# Fitting an antibody Fv to the strand face of a diatom GrpE homolog

This site posed the problem of covering exposed nonpolar side chains while accommodating the polar groups among them. On the target, a GrpE protein homolog from Bacillariophyta, the strands presented alanine, valine, leucine and methionine alongside glutamines. Adjoining loops added aromatic rings and glutamates, and a helix carried both acidic and basic residues.

Target sequence: MLDALDNFDRAFGSVEAESDFEKEVEAKYKAAYDLILETFKKLGVEQVETVGVEFDYEFHQAVMQKPSEEYEEGIVCEELAKGFKLNDQLIRAAMVVVAV

Starting Fv: VH: EVQLQESGPSLVKPSQTLSLTCSVTGDSISRDLWSWIRKFPGNKLEYMGYILSEIEPYYHPSLKSRISITRDTSKNQYYLQLNSVTTEDTATYYCARISDDYWGQGTSVTVSS VL: DIVLTQSPATLSVTPGDSVSLSCRASQSVLFFLHWYQQKSHESPRLLIKYAKKLNSGIPSRFSGSGSGTDFTLSINSVETEDFGMYFCQQLLDPHKTFGGGTKLEIK

Here is the predicted structure of the unmutated complex.
Amino acid sequence: MLDALDNFDRAFGSVEAESDFEKEVEAKYKAAYDLILETFKKLGVEQVETVGVEFDYEFHQAVMQKPSEEYEEGIVCEELAKGFKLNDQLIRAAMVVVAV
Amino acid sequence: EVQLQESGPSLVKPSQTLSLTCSVTGDSISRDLWSWIRKFPGNKLEYMGYILSEIEPYYHPSLKSRISITRDTSKNQYYLQLNSVTTEDTATYYCARISDDYWGQGTSVTVSS
Amino acid sequence: DIVLTQSPATLSVTPGDSVSLSCRASQSVLFFLHWYQQKSHESPRLLIKYAKKLNSGIPSRFSGSGSGTDFTLSINSVETEDFGMYFCQQLLDPHKTFGGGTKLEIK
């Protein structure tokens, strides 16, 4: 399930649909993606908060850091992969970029 | 439980290419950050680089011209290639997912004529 | 590049002593610093993550402190299984640089 979400996130982030056919395909993938997230929500699985929050080593893995005009030092400025938790127990850490 | 195991030659001649395999069980290598680290004689550790999903691999600048880290998700393996080795590349090589402290047992590689 | 300087290089102690190991970064790494133990013929073992967080399964006699450029690993009442090498690692940038290590040995 999580691997499927990662594949969807990569596809959405790397492709801009230009034709009517490509837009239709993207919409079908989005619908499947939303269904997976809704199923997680029904099971009590929550996404780890990322962009705009202070880096939290319990829930985040810092892959890299970048200068940011928008965020203060130590604040997550980008999400590279989604994290998930169940009842405040970590399932998978979010992979993030931290502002410096 | 995640397990990593290094495999490859224990002896390589100078100027040749060192090729190592990390076999992973218990989780998929298609996500997360997967590293190569080496320990030199004299107990000095060097972080060599990582591979992460579809993002370009990271390589330590001192190795950038000689190193390649690749993967084969169908075999659940990832690889280290280090070209043009010298005796200074003699070390114990580890594969690792350092974020949650999973390491292989290490493989000793000697570069010698 | 970020350089981590560990001191002392070698620390000779008797079991029961309490010790502190230093790691100093050439520039701030915030709290992105890990501490590892490596015994002879073993892989590294993560002791402390993000400067202060005790890793699961690590005895409470280990603790970490510091932020920015100055970090300390403390071992309260050293036990015989604690002898070996100790390394700090910065994780602020992709270099993920290790310090040069401190050898903890029996006096």
């Amino acid at each position: 399930m999580l691997d499927a979400l990662d594949n969807f996130d990569r596809a959405f982030g790397s492709v801009e649909a230009e034709s009517d056919f490509e837009k239709e395909v993207e919409a079908k993938y989005k619908a499947a993606y939303d269904l997976i997230l809704e199923t997680f929500k029904k099971l009590g699985v929550e996404q780890v908060e990322t962009v705009g929050v202070e880096f939290d080593y319990e829930f985040h893995q810092a892959v890299m850091q970048k200068p940011s005009e928008e965020y203060e030092e130590g604040i997550v400025c980008e999400e590279l992969a989604k994290g998930f938790k169940l009842n405040d127990q970590l399932i998978r850490a979010a992979m993030v970029v931290v502002a410096v | 439980e995640v397990q990593l195991q290094e495999s490859g030659p224990s002896l390589v001649k100078p100027s040749q290419t060192l090729s190592l395999t990390c076999s992973v069980t218990g989780d998929s290598i298609s996500r997360d950050l997967w590293s190569w680290i080496r320990k030199f004689p004299g107990n000095k550790l060097e972080y060599m680089g990582y591979i992460l999903s579809e993002i370009e691999p990271y390589y330590h600048p001192s190795l950038k011209s000689r190193i390649s880290i690749t993967r084969d998700t169908s075999k659940n393996q990832y690889y280290l290639q280090l070209n043009s080795v010298t005796t200074e590349d003699t070390a114990t090589y580890y594969c690792a997912r350092i974020s949650d402290d999973y390491w292989g047992q290490g493989t000793s590689v000697t570069v010698s004529s | 590049d970020i350089v981590l300087t560990q001191s002392p290089a070698t620390l000779s102690v008797t079991p029961g002593d309490s010790v502190s190991l230093s790691c100093r970064a050439s520039q701030s790494v915030l709290f992105f610093l890990h501490w590892y133990q490596q015994k002879s013929h073993e892989s590294p073992r993560l002791l402390i993550k993000y400067a202060k967080k005790l890793n699961s399964g690590i005895p409470s006699r280990f603790s970490g402190s510091g932020s920015g450029t100055d970090f300390t690993l403390s071992i309260n009442s050293v036990e015989t299984e604690d002898f070996g090498m100790y390394f700090c690692q910065q994780l602020l940038d992709p270099h993920k640089t290790f310090g040069g290590g401190t050898k903890l040995e029996i006096k």

All complexes were modeled, and every binding outcome is a prediction drawn from them rather than a measurement. Numbering is sequential along each chain. Binder residues are labeled VH or VL, and unlabeled residues belong to the target. Each trial was made from, and compared with, the best design up to that point, called the working design.

## The strand face

For VL L91->I in CDR-L3, the model expected binding to hold. The leucine had grazed A62 and Q65, while the isoleucine grazed only Q65; elsewhere, VH I55 came to rest against L80. Exchanging isomers at such a marginal contact apparently mattered little, and the starting design was retained.

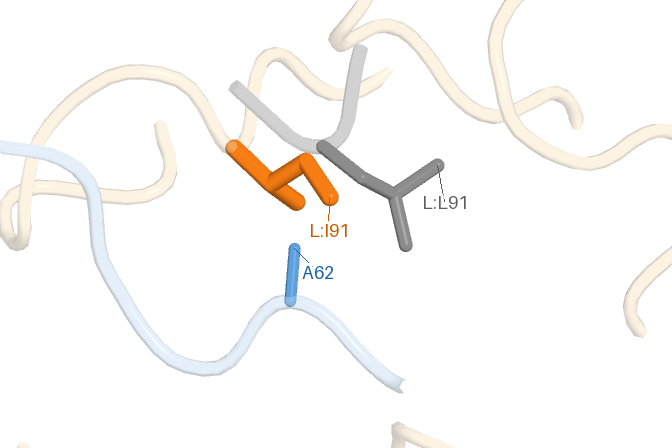
VL L91->I near A62, with the old side chain in gray, the new one in orange and the target in blue. Throughout, dashed lines are the polar contacts of just the one model drawn; the text counts only contacts that most of the models share.

Introduced into CDR-H2, VH L52->K gave a predicted affinity that was compromised. The leucine had lain at the edge of V63 and M95, and the lysine variant could not be placed reliably on the target. A charged amine was probably a poor match for these nonpolar neighbors. The mutation was discarded.

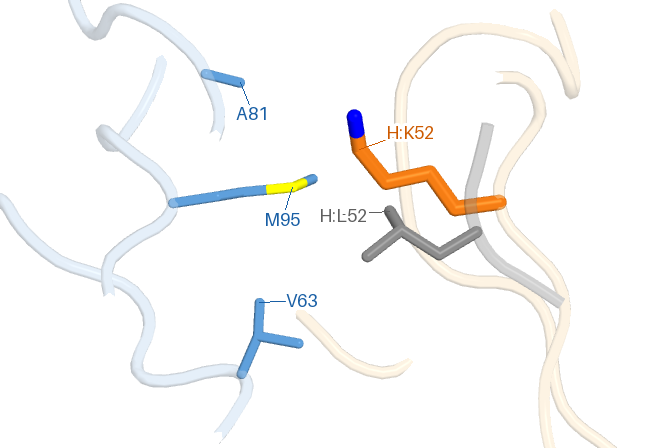
VH L52->K, laid onto the earlier design's pose, with V63, A81 and M95.

With VH S30->A, VL Y50->Q and VL L92->M made together, the binder was predicted to bind worse. VH S30 had no persistent contact, whereas VL Y50 had packed against F55 and Y57, and VL L92 against Q65. No dependable pose emerged. Removing a ring from an aromatic cluster was a plausible cause, although the three effects could not be separated, and none of the mutations was kept.

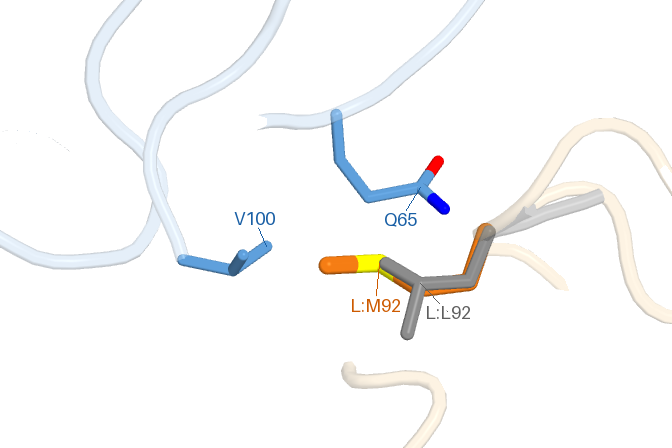
VL L92->M, superimposed on the earlier design's pose, with Q65 and V100.

## The aromatic loop and the helix

Introducing VL K53->H into CDR-L2 raised the predicted affinity. The lysine had packed against Y57 and formed a salt bridge with E58. Histidine gave up that bridge but kept the packing and added a hydrogen bond to Y57. A compact polar ring may have suited the tyrosine better, and exposed salt bridges often contribute little because water competes for both charges. This variant became the working design.

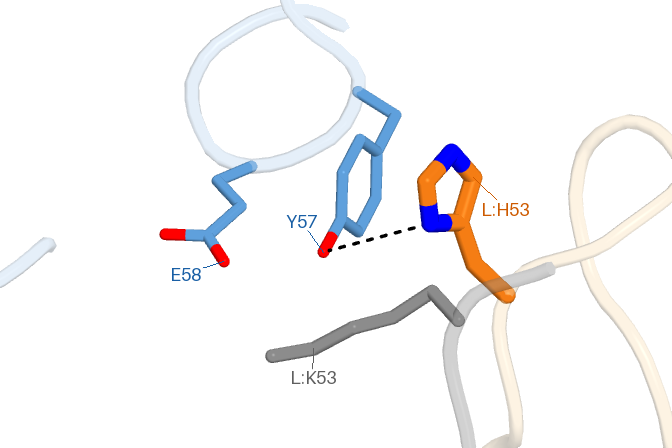
VL K53->H beside Y57 and E58.

VH S30->T in CDR-H1 appeared to leave modeled binding unaffected. The serine had only skimmed R10 on the helix, and the threonine formed a hydrogen bond to it. That bond may simply have replaced one to water. The working design was unchanged.

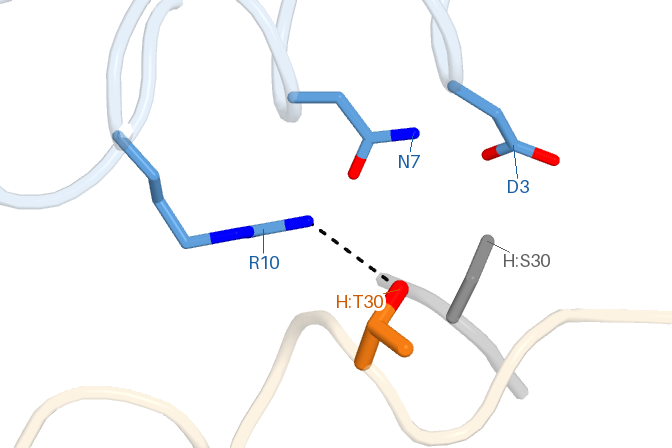
VH S30->T with the helix residues D3, N7 and R10.

For the combination of VH S53->K, VL L30->V and VL F31->I, the model expected binding to stay about level. The lysine put a positive charge close to R10, which the serine had scarcely reached. In CDR-L1, the shorter valine kept the contact with E73 but lost V100, and the isoleucine did not maintain the phenylalanine's packing on F55. These changes looked unfavorable, so the contacts did not explain the neutral result. The set was not adopted.

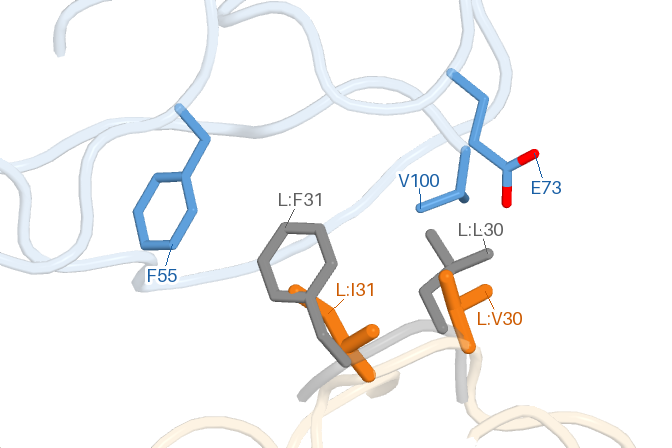
VL L30->V and VL F31->I with F55, E73 and V100.

## The surface around Q61, Q65 and V100

Introduced together, VL F32->I, VL Y50->N and VL L92->Y gave a computed affinity that was severely compromised. VL F32 had covered A62, Q65 and V98, VL Y50 had met F55 and Y57, and VL L92 now lay against V100. The variant had no reliable placement and was rejected. Losing two aromatic rings probably removed much of the VL packing surface, though the bulkier residue at VL 92 could also have interfered.

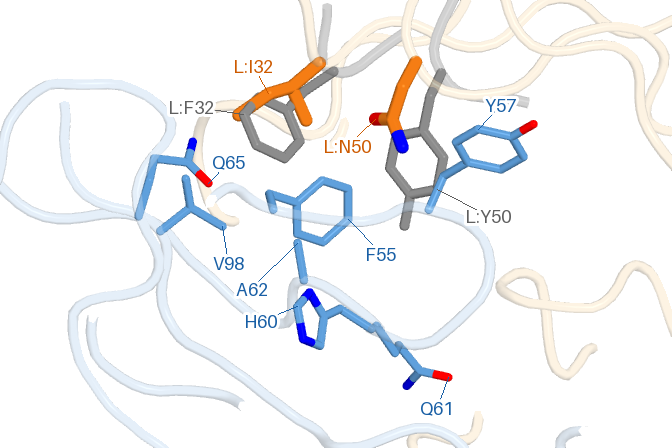
VL Y50->N and VL F32->I with target residues including F55, Y57, A62, Q65 and V98.

With VH I98->E in CDR-H3, the binder was predicted to bind about equally well. The isoleucine had no lasting target contact, and the glutamate only brushed Q61. Meanwhile, VH S99 lost its hydrogen bond and packing with Q61, and VH R31 lost its salt bridge with D6. This suggested that those polar contacts were dispensable or were offset by something unseen. The mutation was not carried forward from this trial.

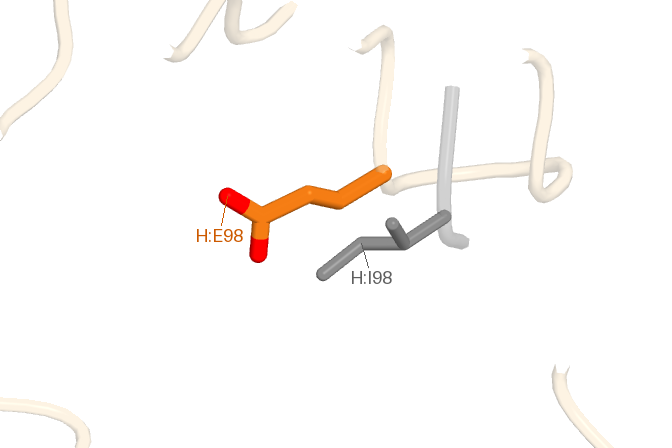
VH I98->E, with no target residue close enough to be drawn.

Introducing VL L30->D, VL L92->W and VL D93->T sharply lowered the predicted affinity. VL L30 had packed against E73 and V100, VL L92 had shared V100, and VL D93 had made slight contact with Q65. The model could not settle on a pose. The aspartate might have been repelled by E73, or the tryptophan might have been too large for the space beside V100. All three mutations were dropped.

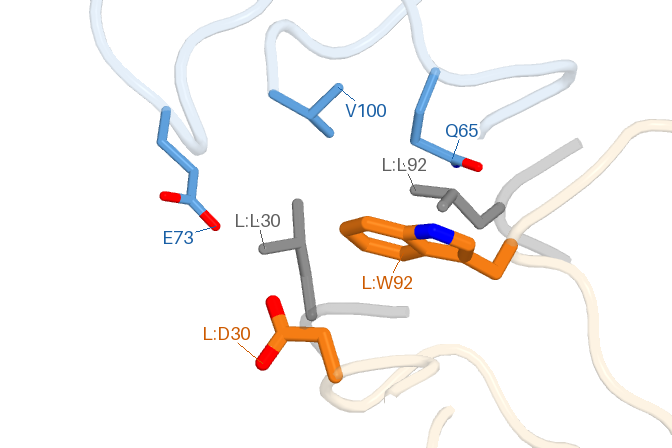
VL L92->W and VL L30->D with Q65, E73 and V100.

Modeled together, VH I98->E, VH S99->G and VL L92->R appeared to enhance binding. The glutamate again just reached Q61, and the glycine kept only a glancing contact where the serine had hydrogen-bonded. The arginine packed on V100 as the leucine had, which its long aliphatic stem allows. In CDR-H2, VH Y50 gained packing on V63 and VH L52 on L80, suggesting that VH had settled more closely onto the strands. Since VH I98->E had been neutral alone, the gain probably required at least one of the other two mutations. All three entered the working design.

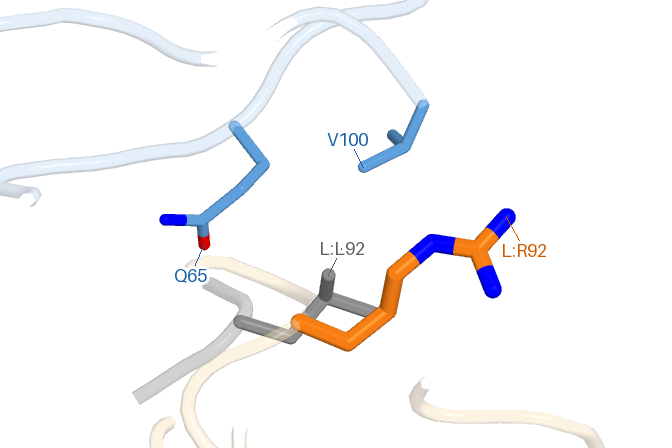
VL L92->R with Q65 and V100.

## The CDR1 loops and their neighbors

For VH L33->R, VL F31->L and VL R92->I, the model expected binding to fall steeply. The original residues had packed on V63, F55 and V100, respectively, and the variant yielded no trustworthy pose. Forcing an arginine against nonpolar V63 was a likely liability, especially as an aliphatic residue at VL 31 had been tolerated in an earlier combination. No single mutation was isolated, and the set was rejected.

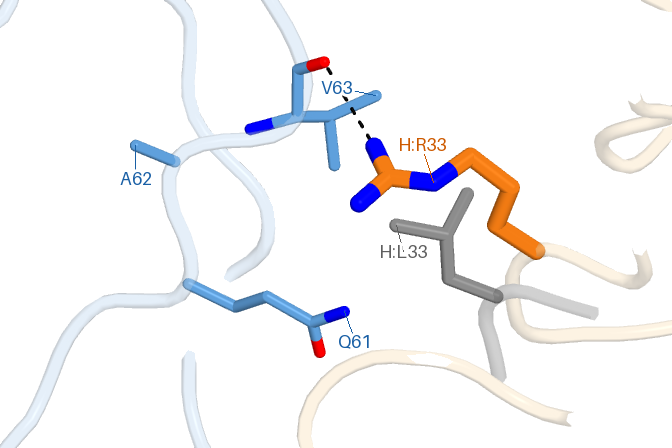
VH L33->R with Q61, A62 and V63.

Introduced as a set, VH L52->V, VL L30->R and VL H53->V gave a predicted affinity that was reduced. VH L52 had spanned V63, L80 and M95, but valine reached only M95. The arginine at VL 30 merely grazed E73 and G74 in place of the leucine's packing on E73 and V100, and the valine at VL 53 stayed against Y57 without a hydrogen bond.

Elsewhere, VH D32 lost its packing on M95 and VL Y50 on A62. New packing of VH R31 on D6 and VL F32 on F55, and a backbone hydrogen bond from VL L91 to Q65, apparently did not compensate. The working design was retained.

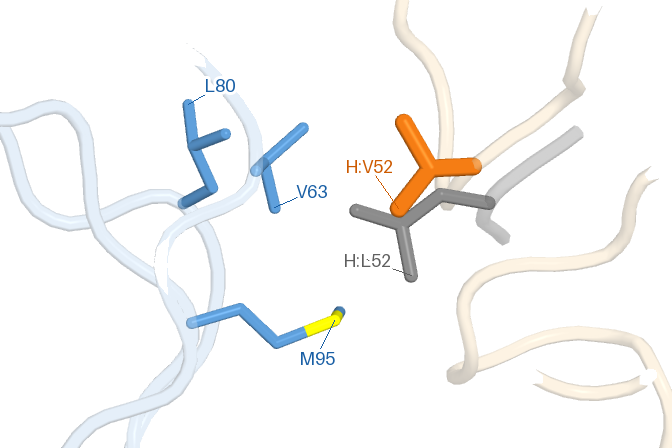
VH L52->V with V63, L80 and M95.

With VH D32->E, VL L30->D and VL D93->N, the binder was predicted to bind much worse. VH D32 had rested on M95, VL L30 on E73 and V100, and VL D93 lightly on Q65. The variant could not be positioned with confidence and was set aside. Both sets containing VL L30->D had now fared very poorly, consistent with repulsion from E73, although the aspartate was never tested alone and both sets also removed VL D93.

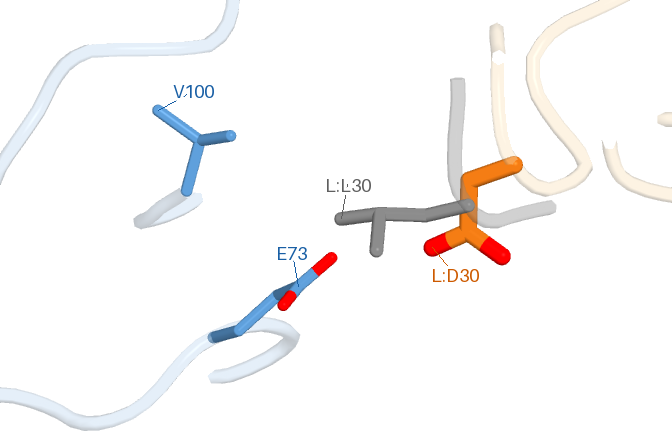
VL L30->D with E73 and V100.

## The rim of the interface

Introducing VH S30->T, VL L91->I and VL P94->Q raised the computed affinity. Neither residue at VH 30 held a steady contact this time, and the isoleucine at VL 91 added only a light touch on A62 to the existing one on Q65. The glutamine, however, packed against M64, where the proline had made no stable contact. The first two mutations had each been neutral in earlier designs, so the longer reach of glutamine was the likeliest explanation, though it was not tested separately. All three were carried forward.

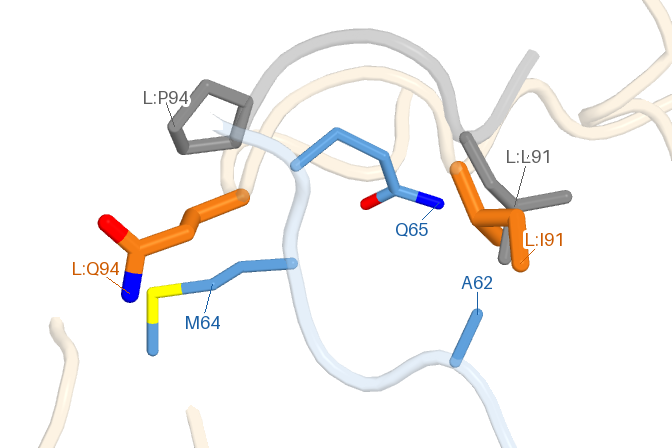
VL L91->I and VL P94->Q with A62, M64 and Q65.

VL F31->R on its own appeared to impair modeled binding severely. The phenylalanine had packed against F55, whereas the arginine only skirted F55 and G74. An isoleucine had also lost this packing, within a neutral combination, so the penalty may have come from the charge or length of arginine rather than from the missing ring alone. The phenylalanine was kept.

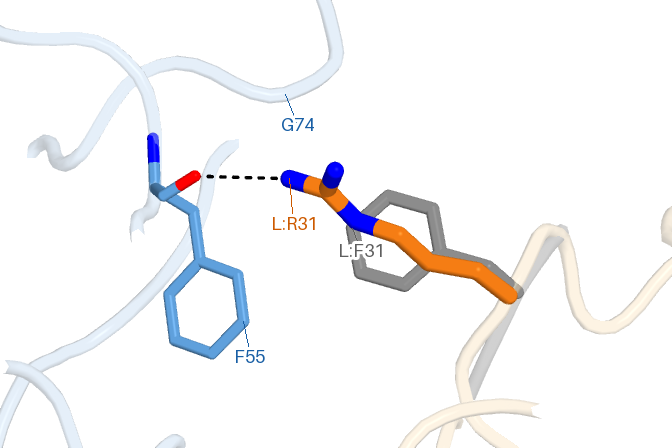
VL F31->R with F55 and G74.

For VH R31->K, VH Y50->L and VL K96->R, the model expected binding to fall. VH R31 had packed against R92 despite their like charges, while the lysine only brushed R92 and D6. The leucine lost the tyrosine's contact with V63, and VH L52 and VH I55 no longer packed on V63 and L80, respectively. The arginine at VL 96 turned a slight contact with V63 into a hydrogen bond to its backbone, but this seemed not to offset the lost packing. The set was not retained.

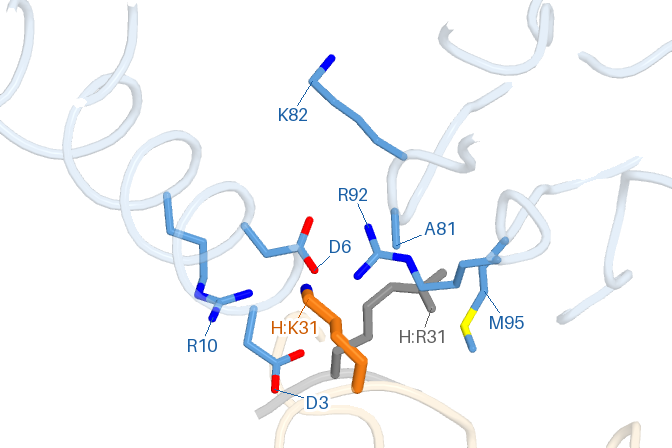
VH R31->K with target residues including D6, R10, R92 and M95.

## The resulting interface

The best design overall carried VH S30->T, I98->E and S99->G, together with VL K53->H, L91->I, L92->R and P94->Q. It was predicted to bind far better than the starting Fv, with moderate confidence in the modeled interface.

Final Fv: VH: EVQLQESGPSLVKPSQTLSLTCSVTGDSITRDLWSWIRKFPGNKLEYMGYILSEIEPYYHPSLKSRISITRDTSKNQYYLQLNSVTTEDTATYYCAREGDDYWGQGTSVTVSS VL: DIVLTQSPATLSVTPGDSVSLSCRASQSVLFFLHWYQQKSHESPRLLIKYAKHLNSGIPSRFSGSGSGTDFTLSINSVETEDFGMYFCQQIRDQHKTFGGGTKLEIK

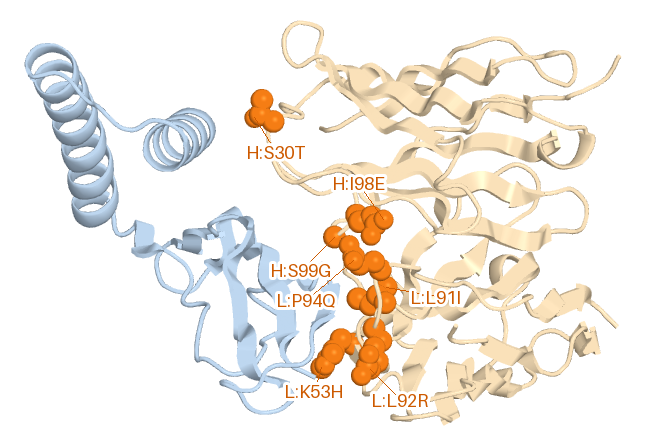
The final complex, with the target in pale blue, the binder in pale orange and the side chains that differ from the start as orange spheres.

The predictions favored broad, largely nonpolar coverage of the strands. In VH, this meant hydrophobic side chains long enough to reach V63, L80 and M95, supplied by VH L33, Y50, L52 and I55. In VL, it meant aromatic rings at positions 31, 32 and 50 over F55, Y57, A62 and V98, with an uncharged aliphatic residue at VL 30 beside E73 and V100. Several of these preferences rested on combined mutations.

Polar residues suited the margins when they also packed: histidine at VL 53 on Y57, arginine at VL 92 on V100 and glutamine at VL 94 on M64. VH E54 paired with R10, but an extra hydrogen bond there brought no predicted gain, and the VH S99 bond to Q61 was expendable. The predictions argued most directly against lysine at VH 52 and arginine at VL 31. More tentatively, they disfavored arginine at VH 33, a charge at VL 30, and smaller replacements for VH L52, VL F32 or the tyrosine at position 50 of either chain.